# Minibinder design against a Herbaspirillum hemerythrin-like domain-containing protein

Target sequence: MVPSADRVVSLAPSGDNPPLAQRIPALLAEMDAEHREVLESVAALAVVPPTQFAAAYGALVAQIEQGFREEEKMMDAIGYSEIRAHRRDHAELLALLHRLRPYLEDGNAPLADIVMGMIPAMLVRHMAGMDQALALALRMQGGAAERH

Starting binder: HEDEEDEEEREKEEYDEAADELHEEQIELLDEIVDGLDESDDPEEAAEEARKKLKKLFEKIDGALAKAVKDSPPLYSFFKRWIRRFAEKWKIR

Predicted structure:
Amino acid sequence: MVPSADRVVSLAPSGDNPPLAQRIPALLAEMDAEHREVLESVAALAVVPPTQFAAAYGALVAQIEQGFREEEKMMDAIGYSEIRAHRRDHAELLALLHRLRPYLEDGNAPLADIVMGMIPAMLVRHMAGMDQALALALRMQGGAAERH
Amino acid sequence: HEDEEDEEEREKEEYDEAADELHEEQIELLDEIVDGLDESDDPEEAAEEARKKLKKLFEKIDGALAKAVKDSPPLYSFFKRWIRRFAEKWKIR
Repeated sequence: MVPSADRVVSLAPSGDNPPLAQRIPALLAEMDAEHREVLESVAALAVVPPTQFAAAYGALVAQIEQGFREEEKMMDAIGYSEIRAHRRDHAELLALLHRLRPYLEDGNAPLADIVMGMIPAMLVRHMAGMDQALALALRMQGGAAERH
Repeated sequence: HEDEEDEEEREKEEYDEAADELHEEQIELLDEIVDGLDESDDPEEAAEEARKKLKKLFEKIDGALAKAVKDSPPLYSFFKRWIRRFAEKWKIR
């Protein structure tokens, strides 16, 4: 799993203390990669066999939750002014995803189809709105440091 | 001309507000769907009611979010493919 590799890299020999400004391009690339991976997982979920849907949905929710945690670390690192609104959006989406889970585990195929018609739009809106604003804030931090 | 730049800013704000309003409608719709499933003894009827509401919202999703994602080519590409796939799945009776 990608999260396990990231946590190992943050240990001693991998240079876990570079200045934040020098890490910003890598953080932006990680956000883009995570977005792509989540959207690919959503696309795969739409075609997974019904007997595997509940497990795949749970894995997707865990993947989304981990990505949100990484974004919140980025926001903490730069003192992001919109962190409360961004965290609230994360919490709202996760709460909905978790609330739907028991119904999907009971094998409600019509509900699964309806949910799959809405979740991608919600993720794309979050990524295109709040995550792009975060990406801009990260770029401004890197640009200001480079002018020194 | 400077008037064009001010118009661009106003359009962006209206656009962001529309996307946020749509998001709130999506949250409310999902809550209604789940509540309806909890309360219904007829799951097929509850699902059909949800499909009608989702279909109305889908038309707003396509219009409002297409502009929101246009500045991110990877998101725009995924969104357009997803919208097309979803429309094929739900508009064919």

The structures here are modeled, and every effect on binding is a prediction drawn from them, not a measurement.

## Binder positions 33 and 82 and the target's L111–P120 stretch

The variant with D38->E, L54->Y and W82->M has a predicted affinity similar to the starting binder's. E38 trades a hydrogen bond to the target's Y103 for a salt bridge with its R99, while Y54 loses the leucine's contact with target M118. M82 leaves target M116 and P120 for A43. Gains and losses may cancel, and the starting binder stays.

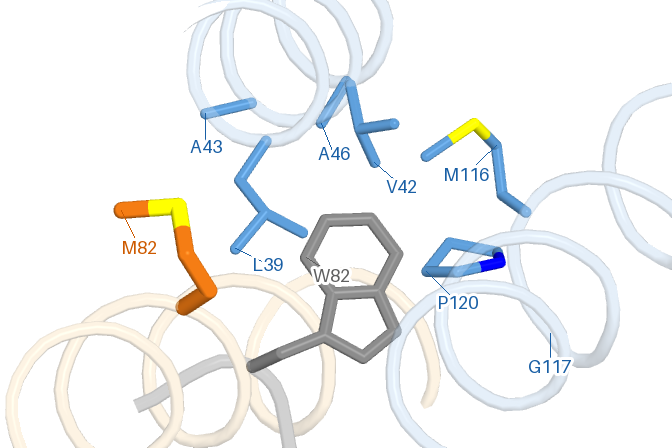
W82->M near target A43, M116 and P120, with the old side chain gray, the new one orange and target residues blue. Throughout, dashed lines are the polar contacts of just the one model drawn; some don't hold up in repeat predictions, and the text doesn't count them.

With I33->L and W82->L, the modeled interface is far worse than the starting binder's. I33 originally rests against target I114, and W82 against target M116 and P120. The variant cannot be placed on the target with confidence, so there are no new contacts to interpret, and it is dropped.

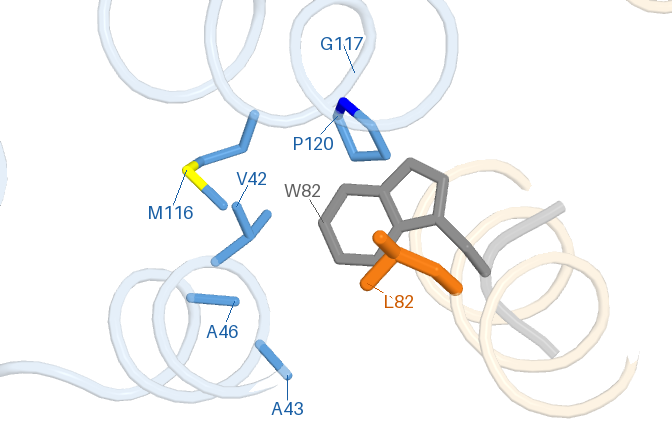
W82->L beside target M116, G117 and P120.

Applied to the starting binder, I33->L and A64->V are predicted to favor binding strongly. L33 keeps the contact with target I114 and adds L111, so leucine's shape may suit this hydrophobic patch. Position 64 has no steady target contact as either residue, though an indirect contribution is possible. Both mutations are kept in the best design so far. Since I33->L also appears in the previous variant, suspicion for that result shifts toward W82->L.

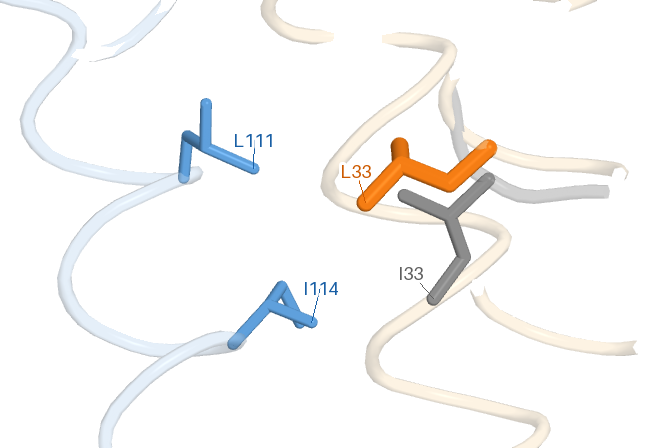
I33->L next to target L111 and I114.

## Helix 1 and the helices alongside it

I27->R, L37->F and K89->F on the binder send predicted binding far below the best design so far. R27 forms a salt bridge with target E92 but gives up packing on M122. F37 keeps target L111 and loses Y103, and F89 swaps a salt bridge with target D113 for contact with A43 and A46. The pose shifts, and binder D20 loses its salt bridge with target R125. None of the mutations is kept.

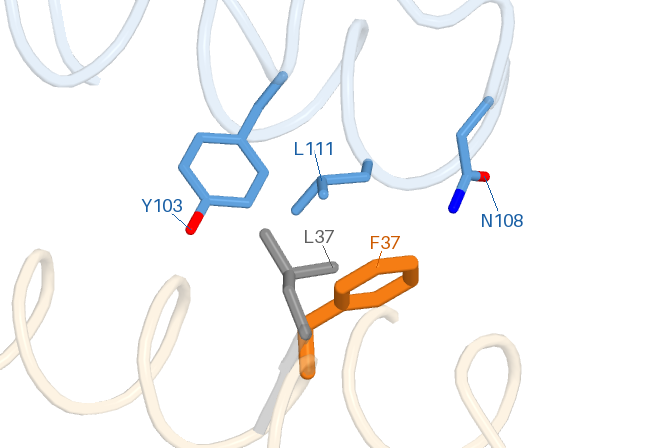
L37->F near target Y103, N108 and L111, with the old binder superimposed on the new pose.

The variant with E24->K, A68->I and F86->L has higher predicted affinity than the best design so far. E24 sits near the like charge of target E92, and lysine probably relieves that repulsion, although it makes no steady contact. I68 rests on target A128, which alanine only grazes. L86 covers target G117 as the phenylalanine does. The credit cannot be divided, and all three mutations carry forward.

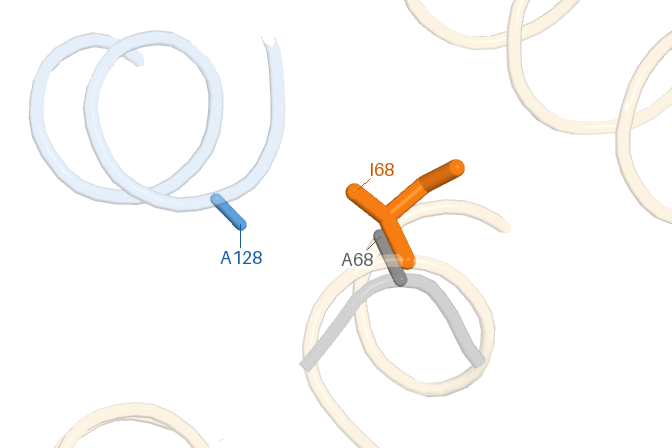
A68->I facing target A128.

For H23->I and A47->D, the modeled interface is far worse than in the best design so far. I23 still lies against target M122 and R125, but cannot make histidine's hydrogen bond to E92. D47 remains on target P110, putting a charge against a nonpolar ring, where shedding water is likely costly. Binder L33 also loses target L111. Neither mutation stays.

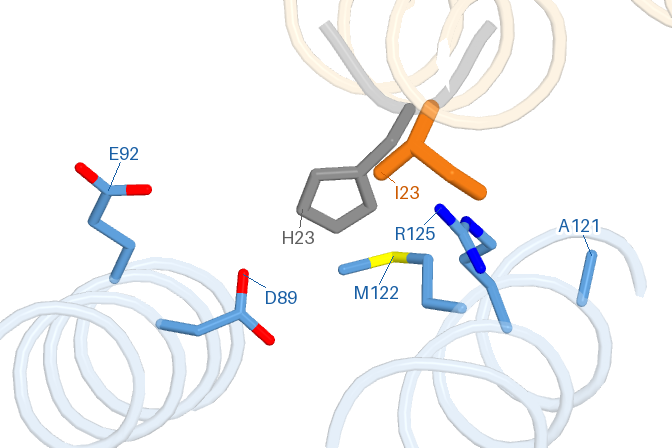
H23->I among target E92, M122 and R125.

Applied to the best design so far, E44->R and F78->M are predicted to disfavor binding. Position 44 only brushes target P110 with either charge. The ring of F78 spans target L39, V42, P120 and V124, whereas M78 reaches only L39. Losing that bridge between two target helices is the likelier cause, and the variant is set aside.

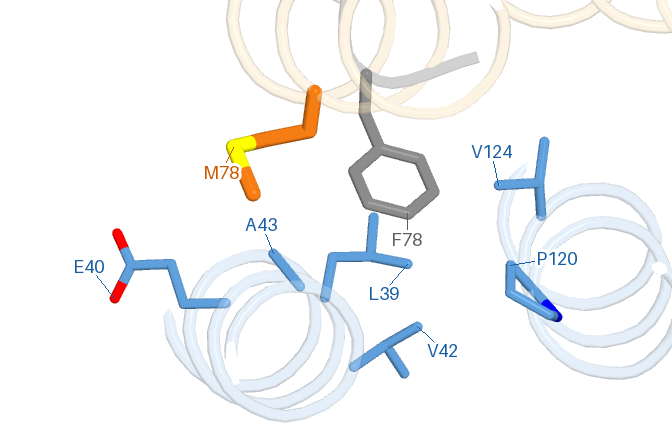
F78->M near target L39, V42, P120 and V124.

V69->I and K89->R on the binder bring predicted binding sharply down from the best design so far. I69 sits more fully against target V124 and A128 than valine does, and R89 retains the salt bridge with target D113. These contacts do not explain the drop. Both mutations are discarded.

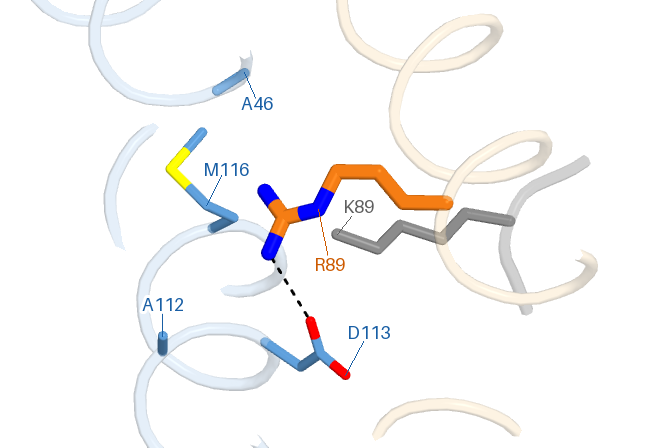
K89->R beside target D113 and M116.

The variant with V34->E and A47->G is about level with the best design so far in predicted affinity. E34 replaces valine's packing on target R99 with a salt bridge and still contacts Y103. G47, lacking alanine's methyl group, only skims target P110 and I114. The new charge pair may offset lost packing, and the best design so far is unchanged.

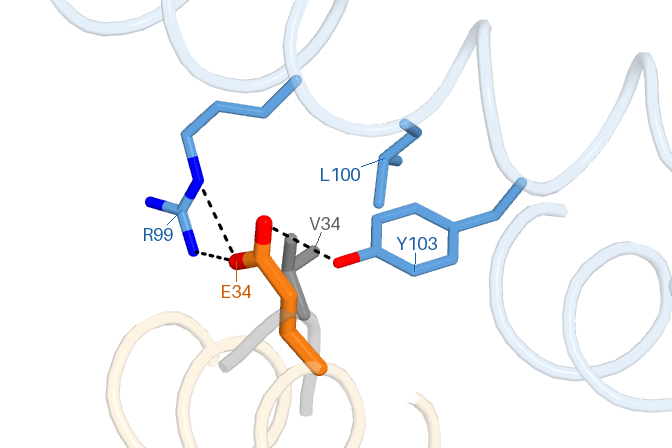
V34->E near target R99, L100 and Y103.

With I27->V and L65->F, the modeled interface is better than in the best design so far. The smaller V27 keeps target L96 and withdraws from E92 and M122. F65 meets the same target residues as leucine, A121 and R125, perhaps covering them better with its flat ring. Elsewhere, binder L30 gains target L100 and binder W90 gains a hydrogen bond to target D113, while binder H23 loses its bond to E92. The two mutations are adopted together.

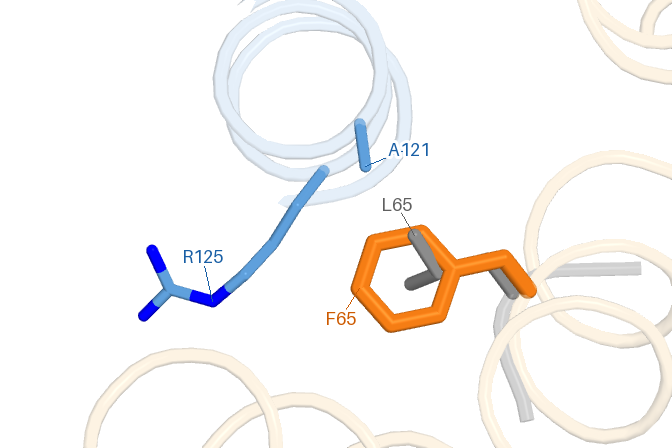
L65->F against target A121 and R125.

## The hydrophobic face from target L96 to A128

Applied to the best design so far, L30->I, L75->E and L86->F are predicted to disfavor binding strongly. I30 exchanges target L100 for M122, and F86 moves from target G117 to M116. E75 abandons leucine's packing on target M127 and A128 and only grazes R139, as might be expected of a charge placed at a nonpolar patch. The pose shifts, and binder F78 loses target V42 and P120. The variant is dropped.

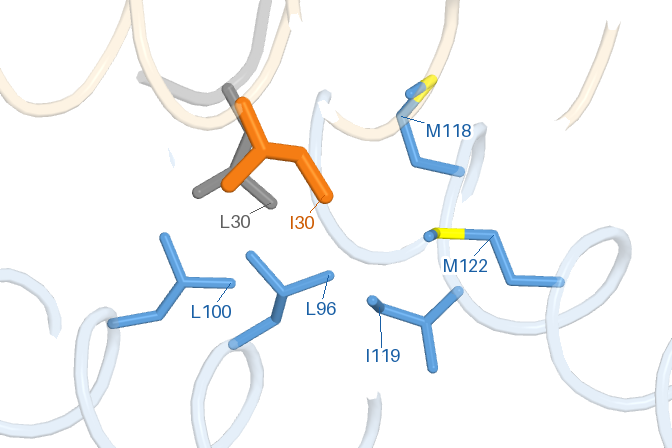
L30->I among target L96, L100, M118 and M122.

L30->I and W82->L on the binder put predicted binding below the best design so far. Here I30 keeps target L96, L100 and M118 and adds M122. W82 hydrogen-bonds to the backbone of target M116 and covers G117, P120 and A121, but L82 retains only P120. Leucine has neither the indole's NH nor its broad surface, which plausibly explains the loss. Neither mutation is kept.

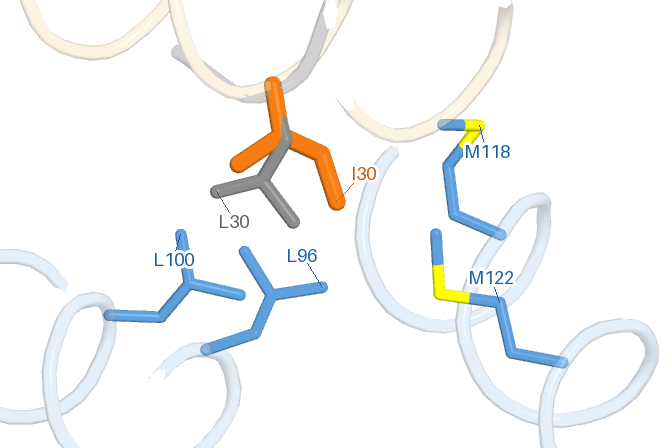
L30->I with target L96, L100, M118 and M122.

The variant with L37->F and W82->L has far lower predicted affinity than the best design so far. L37 nestles against target Y103 and L111, while F37 makes only glancing contact with them and N108, so a larger side chain need not pack better. L82 holds target P120 and A121 but loses G117 and the backbone hydrogen bond. This pair is also set aside.

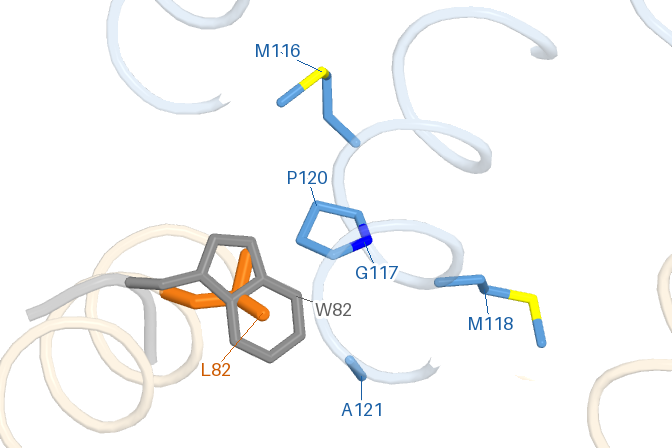
W82->L near target M116, G117, P120 and A121.

For I68->L, W82->L and I83->V, the modeled interface is worse than in the best design so far. L68 only brushes target A128, which isoleucine contacts fully, and L82 again lacks the hydrogen bond to target M116. Position 83 has no steady target contact before or after. Binder W90 also loses its packing on target D113 and I114, and the variant goes no further.

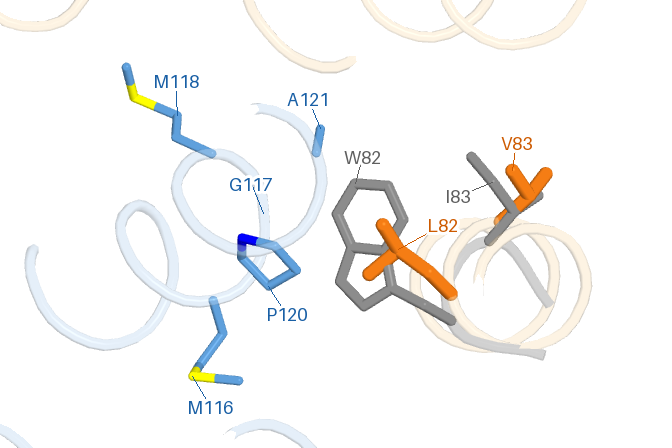
W82->L and I83->V near target M116, G117, P120 and A121.

Applied to the best design so far, A47->L, L75->E and I83->V are predicted to weaken binding greatly. L47 extends from target P110 to L111 and I114, but E75 loses target M127 and A128, and V83 still makes no steady contact. The pose shifts, as in the other variant with L75->E, which points toward that mutation, although crowding at position 47 could contribute. All three are discarded.

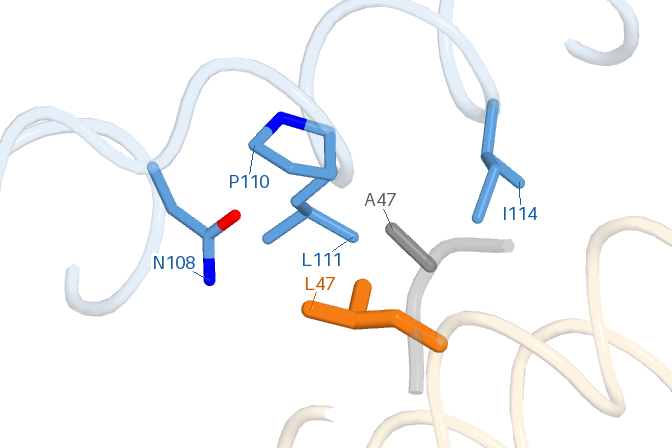
A47->L beside target P110, L111 and I114.

R51->A and W82->L on the binder take predicted binding down from the best design so far. A51 still touches target I114 but cannot form arginine's salt bridge with D113, and L82 keeps only target P120. Binder V34 and D38 also lose their packing on target Y103. The variant is not adopted.

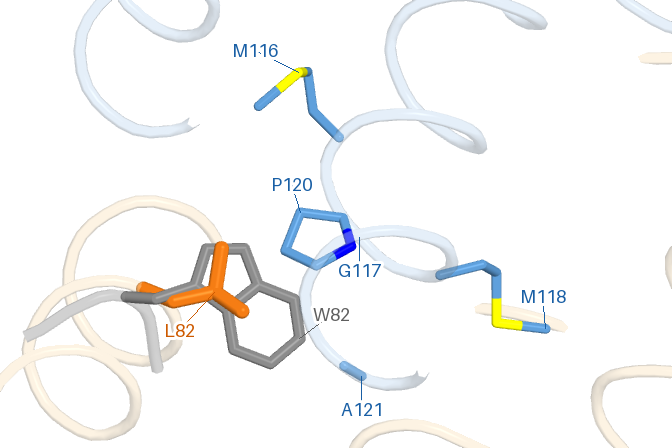
W82->L alongside target M116, G117, P120 and A121.

The variant with L37->F and L86->F has lower predicted affinity than the best design so far. F37 keeps target L111 but trades Y103 for N108, and F86 sits on target M116 instead of G117. Binder W90 loses both G117 and its hydrogen bond to target D113, possibly displaced by the nearby ring. Both leucines stay.

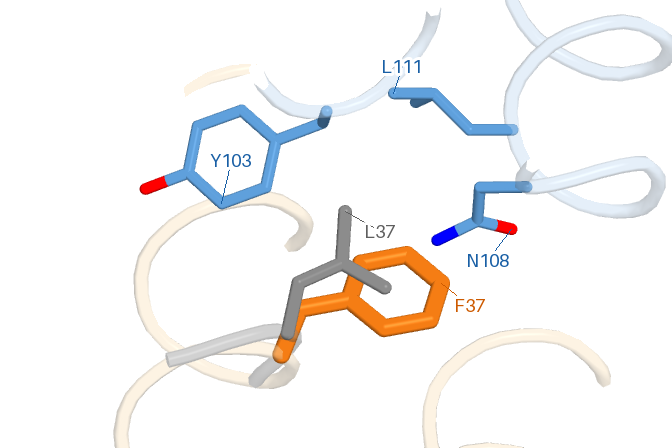
L37->F among target Y103, N108 and L111.

## The resulting design and the target's preferences

The best design overall carries E24->K, I27->V, I33->L, A64->V, L65->F, A68->I and F86->L. Its predicted binding is far better than the starting binder's, and its interface is modeled with confidence.

Final binder: HEDEEDEEEREKEEYDEAADELHKEQVELLDELVDGLDESDDPEEAAEEARKKLKKLFEKIDGVFAKIVKDSPPLYSFFKRWIRRLAEKWKIR

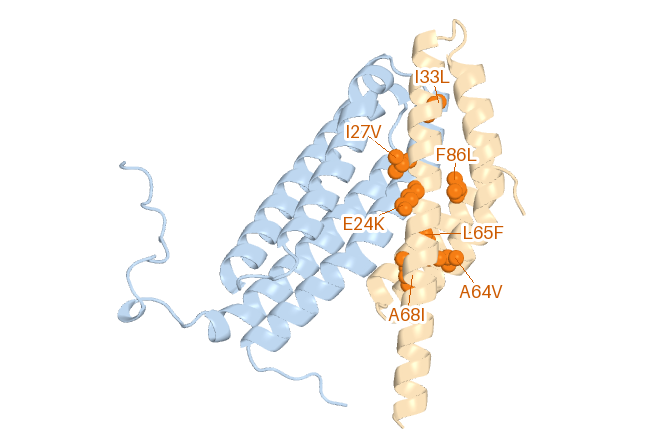
The final complex, with the target pale blue, the binder pale orange and side chains that differ from the start as orange spheres.

The predictions favor a broad hydrophobic face built from all three binder helices, though the evidence for each position comes from combined mutations. On helix 1, medium aliphatic side chains fit: V27 and L30 at target L96, L33 at L111 and I114, and L37 at Y103 and L111. On helix 2, the models favor a small residue at 47 against target P110, F65 over A121 and R125, and I68 at A128. On helix 3, they favor L75 at target M127 and A128, an aromatic ring at 78 spanning L39, V42, P120 and V124, tryptophan at 82 bonding to the M116 backbone, and leucine at 86 over G117.

Polar contacts complete the modeled interface. Binder D20 pairs with target R125, binder D38 hydrogen-bonds to target Y103, and binder R51, K89 and W90 gather around target D113.

The predictions argue against acidic residues at binder positions 47 and 75, and possibly at 24, near target E92. They also disfavor phenylalanine at 37, methionine at 78 and leucine at 82. Every variant with W82->L fares worse, although the one with W82->M comes out about even. Conservative swaps also call for caution, since V69->I with K89->R preserves the contacts yet is predicted to bind far more weakly.